The target is an Enterobacterales fimbrial biogenesis chaperone.

Target sequence: MFAPSLSDDLPVNHAKELSWSKNGNQIIVKNPSAFYINFMFIKVNGQSIVMKDKNFVAPFSSASYSLPAGGGGKVEWKIINDMGGQSDLYQSSL

Starting antibody Fv, numbered sequentially along each chain: VH: EVQLAESGGGLVQPGGSLRLSCAASGFTFSNYAMHWVRQVTGNGLEWVSTIYPDGSTSYSDSVKGRFTVSRENAKNALFLQINGLRAGDTAVYYCARGLREQVPIMALWGRGTLVTVSS VL: DIQMTQSPSSLSASLGDRVTITCRASQTILLFLNWYQQKPGKAPKLLIYGARLLEIGVPSRFSGSGSGTDFTLTISSLQPEDFATYYCQQFDTFTPYTFGQGTRLEIK

Computed backbone of the complex, before any changes:
């Protein structure tokens, strides 16, 4: 819905800036950018996260998902770019 | 044009109560989270409370249990009921709206209303 | 709660000077940081949001930088209307929003 008015900036340029953490049986993603980030998928230790109708995180916001069995570790994600295609694969710990 | 205007401040005894109001105009009030922030004379700013479009609320620990934030979307009005007032609650109270609908990047502020707790 | 510590508490500077004000968070807040200006008798005014983004209508001599725990507001060439108090504010999720104690900028 809302995006900043920076003419050459795009959501895909900020996909790697997402910050991931664990809180109990949840994985939390924080989006410190001014763009909606729409997920193609999220995987934790190779296992896809069930997103249902929450496949995005709003600007300057967070989202949470149920953590797959096995707890934390490696999180991987791709986003849907502005043309409807997929981004590079991003990954981080925890 | 786009404006917030607080009212309802005044002089009150310790333990007393006031109801602060904030009139909003020039934007779709029902879409925005609204915030109360206070400022003690000569000191810094302290976030007090937030109310979201869905009616959910949050409060700073210093006011939990004593203050109640509410809204009437049909009237473009935000309220703060402040009970059990103490000397430390003396401040100018601002209402604020975010730059983004639900994020506390406070782009719009009222001029403030002074609450003085005497005795 | 996340404590925000500004330095200096007050500062005197001459017109045309480059002025730097810092803000430190007690834990990482990524880029969840805003800067406000407040003149006597007025409400705060948003200058910078998301650590680095300039609010509409704010002169380009203002800029913000930093991430994580250490943040800087810079005024590249001080003007008479910049006499004010400046506040940082964190808005990280899952914590109460907190402000720095302010930095008062006076014209020398």
């Amino acid at each position: 819905m809302f995006a900043p008015s920076l003419s050459d900036d795009l959501p895909v340029n900020h996909a790697k800036e997402l910050s991931w953490s664990k809180n109990g049986n949840q994985i939390i993603v924080k989006n410190p950018s001014a763009f909606y980030i729409n997920f193609m998928f999220i995987k934790v230790n190779g296992q896809s996260i069930v997103m249902k109708d929450k496949n995005f995180v709003a600007p300057f916001s967070s989202a949470s998902y149920s953590l797959p069995a096995g707890g934390g570790g490696k999180v991987e994600w791709k986003i849907i770019n502005d043309m409807g295609g997929q981004s590079d694969l991003y990954q981080s710990s925890l | 044009e786009v404006q917030l205007a607080e009212s309802g401040g005044g002089l009150v005894q310790p333990g007393g109560s006031l109801r602060l109001s904030c009139a909003a105009s020039g934007f779709t009030f029902s879409n925005y989270a609204m915030h109360w922030v206070r400022q003690v004379t000569g000191n810094g700013l302290e976030w007090v409370s937030t109310i979201y479009p869905d009616g959910s609320t949050s409060y700073s620990d210093s006011v939990k249990g004593r203050f109640t934030v509410s809204r009437e979307n049909a009237k473009n009005a935000l309220f703060l009921q402040i009970n059990g007032l103490r000397a430390g609650d003396t401040a100018v109270y601002y209402c604020a709206r975010g730059l983004r609908e639900q994020v506390p990047i406070m782009a719009l502020w009222g001029r403030g209303t002074l609450v003085t707790v005497s005795s | 709660d996340i404590q925000m510590t500004q330095s200096p508490s007050s500062l005197s500077a001459s017109l045309g000077d480059r002025v730097t004000i810092t803000c430190r968070a007690s834990q990482t807040i990524l880029l969840f940081l805003n800067w406000y200006q407040q003149k006597p008798g007025k409400a705060p005014k948003l200058l910078i949001y998301g650590a680095r983004l300039l609010e509409i209508g704010v002169p380009s001599r203002f800029s913000g930088s930093g991430s994580g725990t250490d943040f800087t507001l810079t005024i590249s060439s001080l003007q008479p209307e910049d006499f004010a108090t400046y506040y940082c504010q964190q808005f990280d999720t899952f914590t109460p929003y907190t402000f720095g104690q302010g930095t008062r900028l006076e014209i020398k």

Every structure and effect described here comes from computational prediction, not measurement.

Trial 1 changes light-chain aspartate 92 to histidine, threonine 93 to isoleucine and phenylalanine 94 to tryptophan. The probable result is a large impairment. In the parent sequence, these CDR-L3 residues form a salt bridge to target Lys30 and pack against target Ile28, Lys30 and Ser62. The variant has no reliable pose, perhaps because histidine gives up the negative charge or tryptophan crowds the strands.

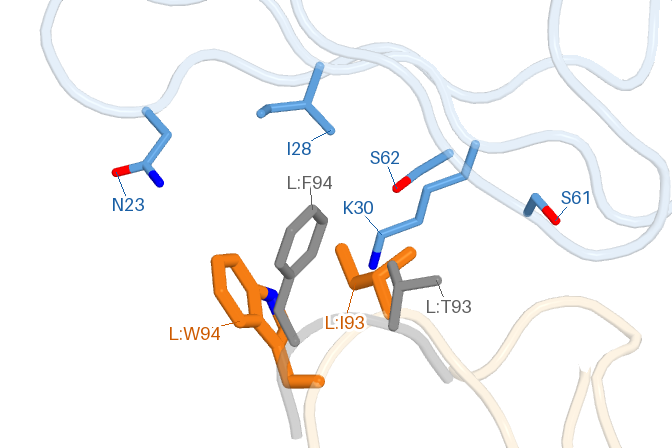
Light-chain Trp94 and Ile93 are overlaid on the parent pose near target Ile28, Lys30 and Ser62, with old side chains gray, new ones orange and target residues blue. In every panel, a dashed line is a polar contact in that particular model; only those that persist from model to model count as bonds in the text.

Trial 2 changes heavy-chain aspartate 54 to glutamate and valine 103 to isoleucine, and light-chain threonine 93 to proline. Computationally, this binder compares favorably with the parent sequence, and it becomes the new parent. In CDR-H3, the longer Ile103 meets target Pro59 where valine met Phe60. Light-chain Pro93 keeps the contact with target Ser62 and may stiffen its loop, while light-chain Leu30 newly reaches target Pro32. Heavy-chain position 54 makes no lasting contact either way.

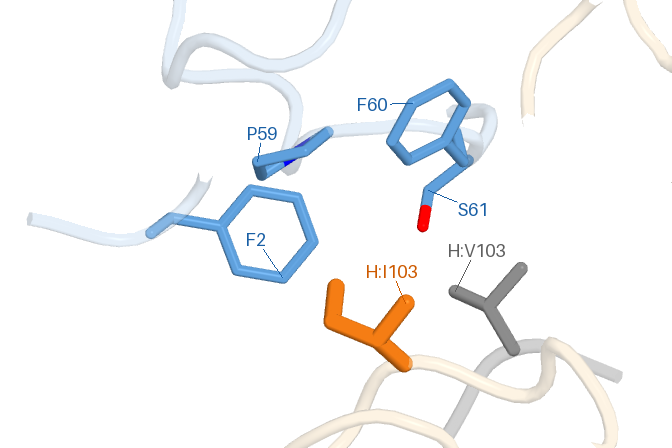
Heavy-chain valine 103 to isoleucine is shown with target Phe2, Pro59 and Phe60.

Trial 3 changes heavy-chain leucine 99 to glutamate, and light-chain leucine 54 to arginine and phenylalanine 94 to asparagine. The variant is likely to bind about as well as the parent sequence, which is kept. Heavy-chain positions 99 and 100 let go of target Phe2, and light-chain Asn94 retains target Lys30 but not Ile28 or Ser62. New contacts may compensate: heavy-chain Ile103 with target Phe60, and light-chain Pro93 with target Ser61. Light-chain position 54 stays off the interface.

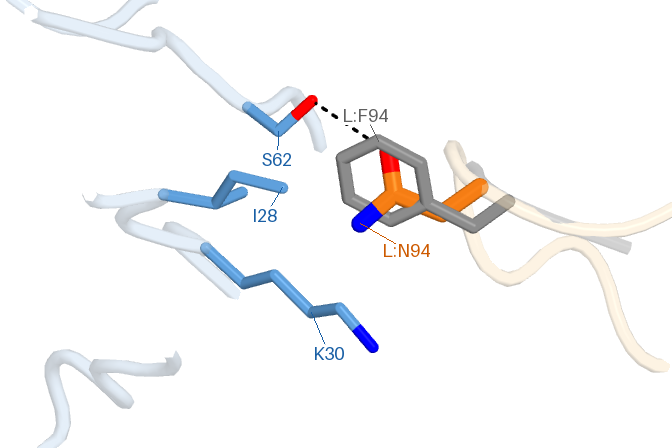
Light-chain phenylalanine 94 to asparagine is shown with target Ile28, Lys30 and Ser62.

Trial 4 changes heavy-chain asparagine 31 to aspartate, arginine 100 to alanine and isoleucine 103 to asparagine, and light-chain proline 93 to valine. The predicted effect on binding is strongly negative, leaving the parent unchanged. No dependable pose emerges. Alanine cannot supply the arginine side chain's hydrogen bond to the target Phe2 backbone, polar asparagine seems ill suited to target Pro59, and valine lacks proline's rigidity beside target Ser62. Heavy-chain Asn31 has no steady contact to lose.

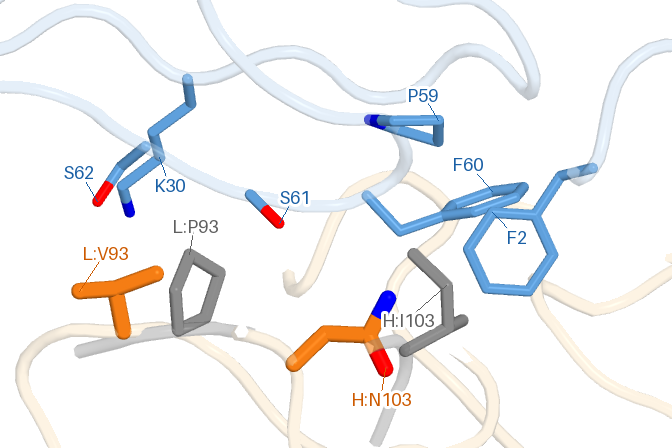
Heavy-chain Asn103 and light-chain Val93 are shown with target Pro59, Phe60 and Ser62.

Trial 5 changes light-chain leucine 31 to arginine, phenylalanine 32 to glutamine, tyrosine 49 to methionine and phenylalanine 91 to tyrosine. A severe impairment is probable, so the parent stands. In the parent, Leu31 touches target Pro32, Phe32 spans target Lys30, Asn31, Pro32 and Phe60, and Tyr49 and Phe91 also meet target Phe60. Removing two rings from this aromatic cluster may explain why the variant cannot be placed with confidence.

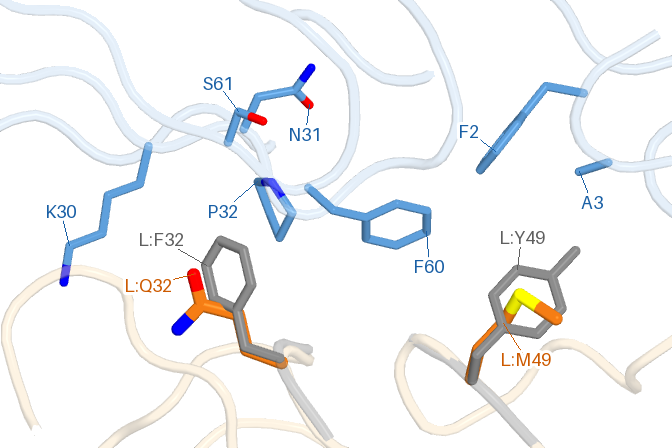
Light-chain Gln32 and Met49 are overlaid on the parent pose near target Lys30, Pro32 and Phe60.

Trial 6 changes heavy-chain leucine 99 to isoleucine, and light-chain leucine 31 to phenylalanine, phenylalanine 91 to tyrosine and proline 93 to tyrosine. In the model, this binder compares very unfavorably with the parent sequence and is dropped. Its pose is uncertain. The replaced residues contact target Phe2, Pro32, Phe60 and Ser62, respectively. All three light-chain substitutions add bulk, and Tyr91 brings a hydroxyl into nonpolar surroundings, so crowding or poorly matched polarity is plausible.

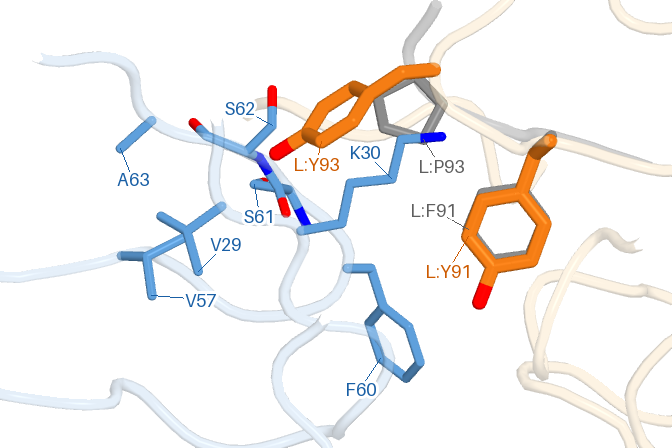
Light-chain Tyr93 and Tyr91 are overlaid on the parent pose near target Phe60, Ser61 and Ser62.

Trial 7 changes heavy-chain leucine 99 to methionine and arginine 100 to lysine, and light-chain glycine 50 to valine and isoleucine 56 to aspartate. The variant is likely to bind far less avidly than the parent sequence, which remains. Both heavy-chain substitutions preserve the general chemistry facing target Phe2, and light-chain Ile56 has no steady contact, yet no convincing pose forms. Light-chain Gly50 only grazes target Phe60, so a side chain there may take space that the ring needs.

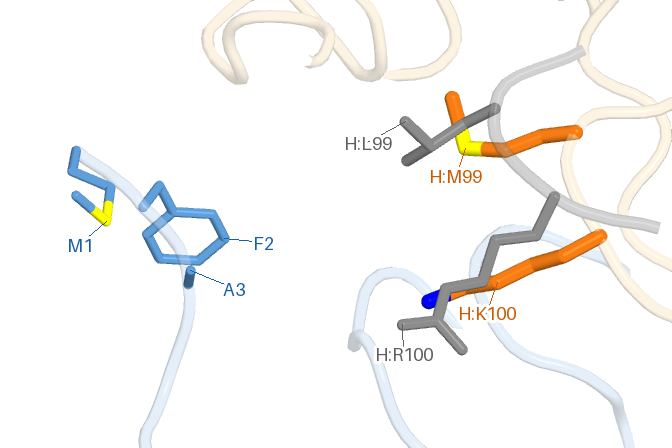
Heavy-chain Lys100 and Met99 are shown with target Met1, Phe2 and Ala3.

Trial 8 changes heavy-chain arginine 100 to serine, and light-chain glycine 50 to isoleucine, phenylalanine 91 to threonine and aspartate 92 to proline. The computed effect on binding is sharply negative, and the parent is retained. The variant finds no reliable pose. Serine shortens the reach toward target Phe2, proline cannot form the salt bridge to target Lys30, and the surroundings of target Phe60 lose a ring while gaining a branched side chain. Any of these could contribute.

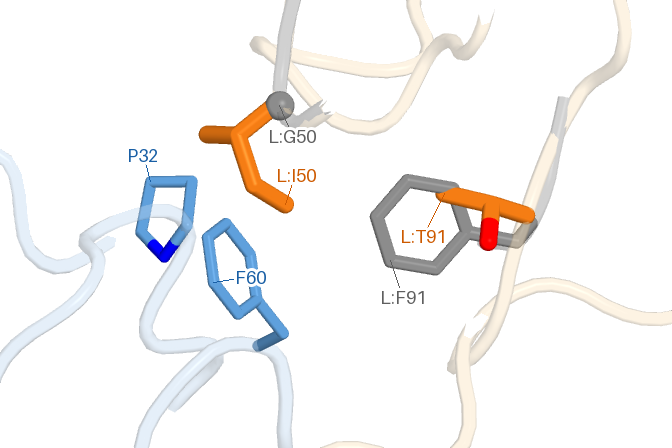
Light-chain Ile50 and Thr91 are overlaid on the parent pose near target Pro32 and Phe60.

Trial 9 changes heavy-chain leucine 99 to phenylalanine, and light-chain leucine 30 to tyrosine and glycine 50 to arginine. The probable outcome is a major impairment, so none is carried forward. In the parent, Leu99 rests on target Phe2, Leu30 on target Ser19, Lys30 and Pro32, and Gly50 at the edge of target Phe60. Every replacement is larger, suggesting that steric crowding leaves the pose unresolved.

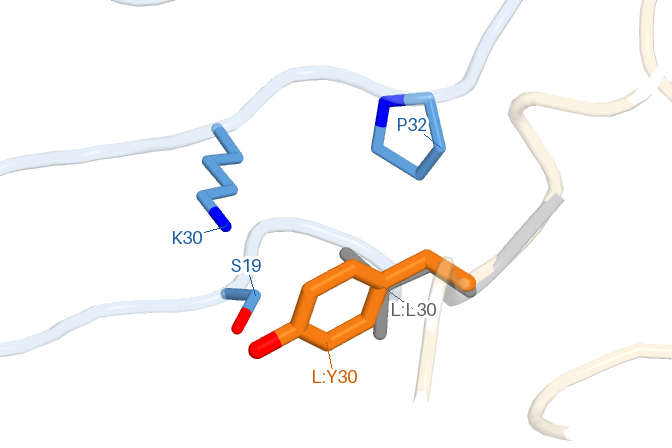
Light-chain leucine 30 to tyrosine is overlaid on the parent pose near target Ser19, Lys30 and Pro32.

Trial 10 changes light-chain phenylalanine 94 to leucine. Computationally, this binder compares favorably with the parent sequence and replaces it. Leucine keeps target Ile28 and Lys30 while giving up Ser62, so the gain does not come from a wider reach. A compact aliphatic side chain may simply fit better against the isoleucine and the lysine's hydrocarbon stem. This is consistent with Asn94 lacking the Ile28 contact and with bulky Trp94 appearing in a much poorer variant.

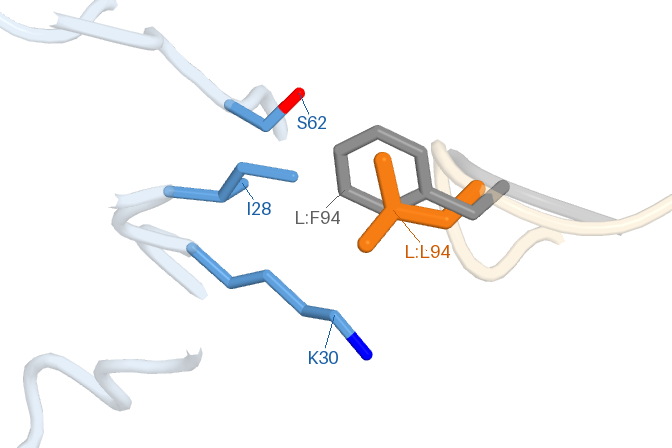
Light-chain phenylalanine 94 to leucine is shown with target Ile28, Lys30 and Ser62.

Trial 11 changes light-chain arginine 52 to serine. The variant is likely to bind about as well as the parent sequence, which stays. Neither side chain at this CDR-L2 position engages the target consistently, so its length and charge seem to matter little.

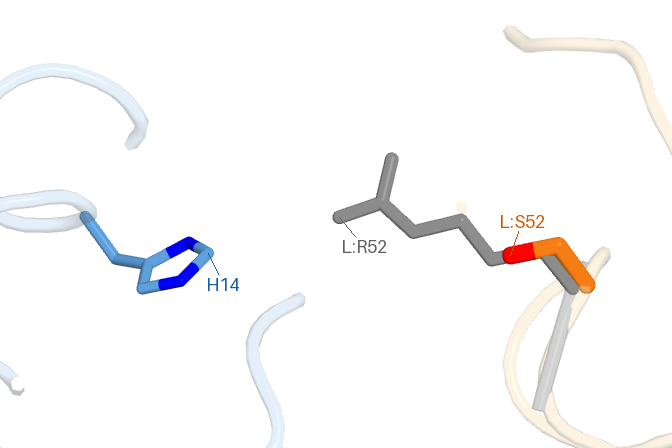
Light-chain arginine 52 to serine is shown with target His14.

Trial 12 changes heavy-chain arginine 100 to alanine and glutamine 102 to glutamate, and light-chain arginine 52 to threonine. The predicted effect on binding is neutral, and the parent is kept. Heavy-chain Ala100 still touches target Phe2, and Glu102 accepts a hydrogen bond from target Tyr36, where glutamine had no steady contact. Light-chain position 52 remains unengaged. The new bond may offset a small loss, but Arg100 appears dispensable here, which cautions against blaming it for trials 4, 7 and 8.

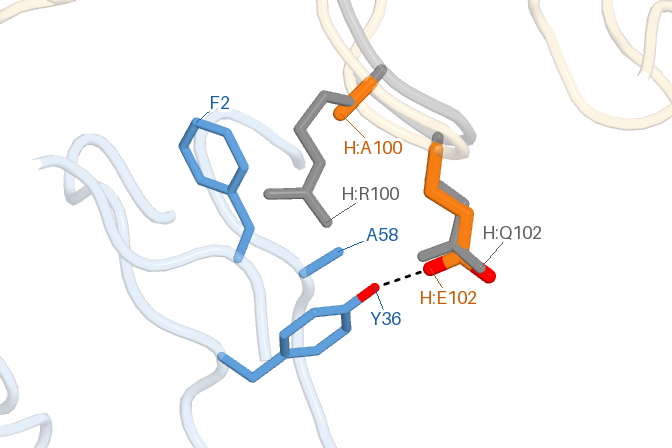
Heavy-chain Ala100 and Glu102 are shown with target Phe2, Tyr36 and Ala58.

Trial 13 changes heavy-chain alanine 33 to tyrosine, and light-chain isoleucine 29 to valine, leucine 31 to lysine and glutamate 55 to glutamine. An improvement is probable, and this variant becomes the parent sequence. Light-chain Lys31 only brushes target Pro32, which leucine packed against, and the other positions make no lasting contact before or after. The contacts do not explain the gain.

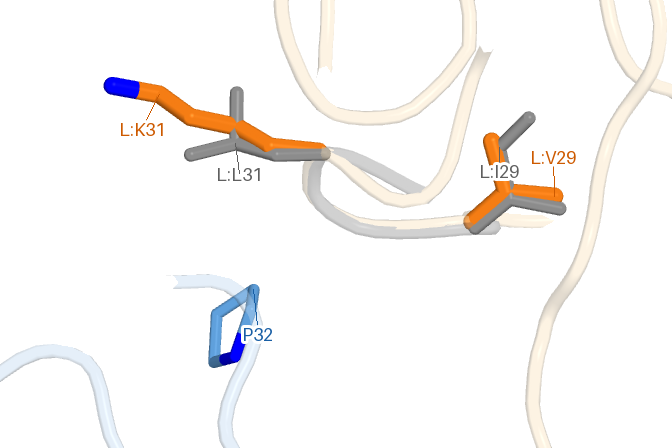
Light-chain Lys31 and Val29 are shown with target Pro32.

Trial 14 changes heavy-chain isoleucine 105 to leucine, and light-chain tyrosine 49 to leucine, glycine 50 to tyrosine and phenylalanine 91 to valine. In the model, this binder compares very unfavorably with the parent sequence and is set aside. All four parent residues border target Phe60, and Tyr49 also meets target Phe2. Removing two rings and adding one where glycine left room probably distorts this pocket, and no trustworthy pose results.

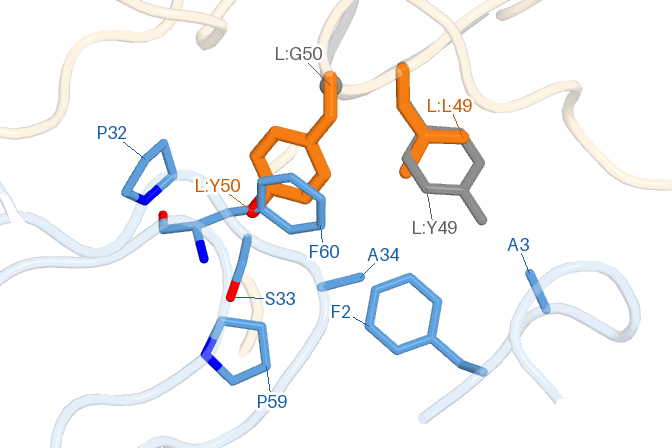
Light-chain Tyr50 and Leu49 are overlaid on the parent pose near target Phe2, Pro32 and Phe60.

Trial 15 changes heavy-chain isoleucine 105 to methionine, and light-chain phenylalanine 32 to leucine, tyrosine 49 to phenylalanine and phenylalanine 91 to isoleucine. The variant is likely to bind much less avidly than the parent sequence, which is retained. Heavy-chain Met105 and light-chain Phe49 preserve their contacts, and heavy-chain Pro104 gains target Phe60. However, light-chain Leu32 loses target Lys30 and Asn31, light-chain Ile91 scarcely reaches target Phe60, and heavy-chain Ile103 loses target Phe2. Hydrophobicity alone seems unable to replace the broad rings.

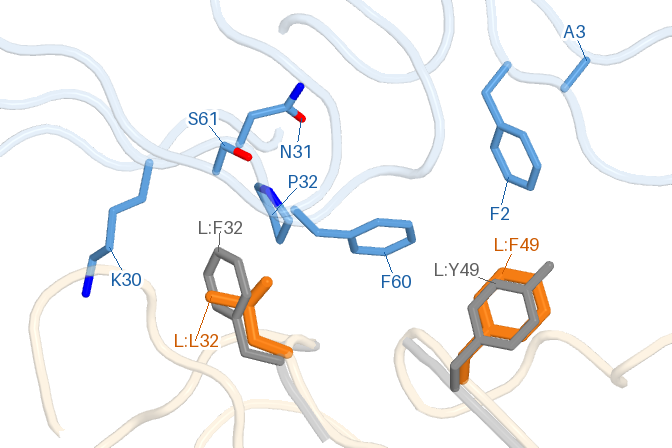
Light-chain Leu32 and Phe49 are shown with target Phe2, Lys30, Asn31, Pro32 and Phe60.

The best design comes from trial 13 and is predicted to bind far better than the start, with a confidently modelled interface. It carries heavy-chain Tyr33, Glu54 and Ile103, and light-chain Val29, Lys31, Gln55, Pro93 and Leu94.

Final sequence: VH: EVQLAESGGGLVQPGGSLRLSCAASGFTFSNYYMHWVRQVTGNGLEWVSTIYPEGSTSYSDSVKGRFTVSRENAKNALFLQINGLRAGDTAVYYCARGLREQIPIMALWGRGTLVTVSS VL: DIQMTQSPSSLSASLGDRVTITCRASQTVLKFLNWYQQKPGKAPKLLIYGARLLQIGVPSRFSGSGSGTDFTLTISSLQPEDFATYYCQQFDPLTPYTFGQGTRLEIK

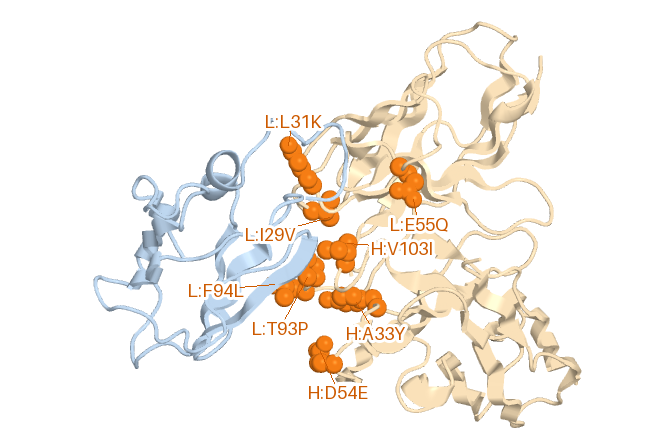
The final complex is shown with the target pale blue, the binder pale orange and side chains that differ from the start as orange spheres.

The predictions favor enclosing target Phe60 with aromatic light-chain Phe32, Tyr49 and Phe91 and aliphatic heavy-chain Ile105, with light-chain Gly50 leaving room. At target Lys30, they favor a salt bridge from light-chain Asp92, flanked by light-chain Leu30, Pro93 and Leu94, the last also covering target Ile28. Heavy-chain Ile103 supplies nonpolar contact with target Pro59 and Phe2. Heavy-chain Leu99 and Arg100 also meet target Phe2 but appear more replaceable, while light-chain position 52 tolerates small polar residues.

The predictions argue against adding a side chain at light-chain position 50, replacing the rings at 32 and 91, removing the charge at 92, or placing bulkier rings at 93 and 94. These warnings all come from combined substitutions, and leucine at light-chain position 94 is the only improvement isolated on its own.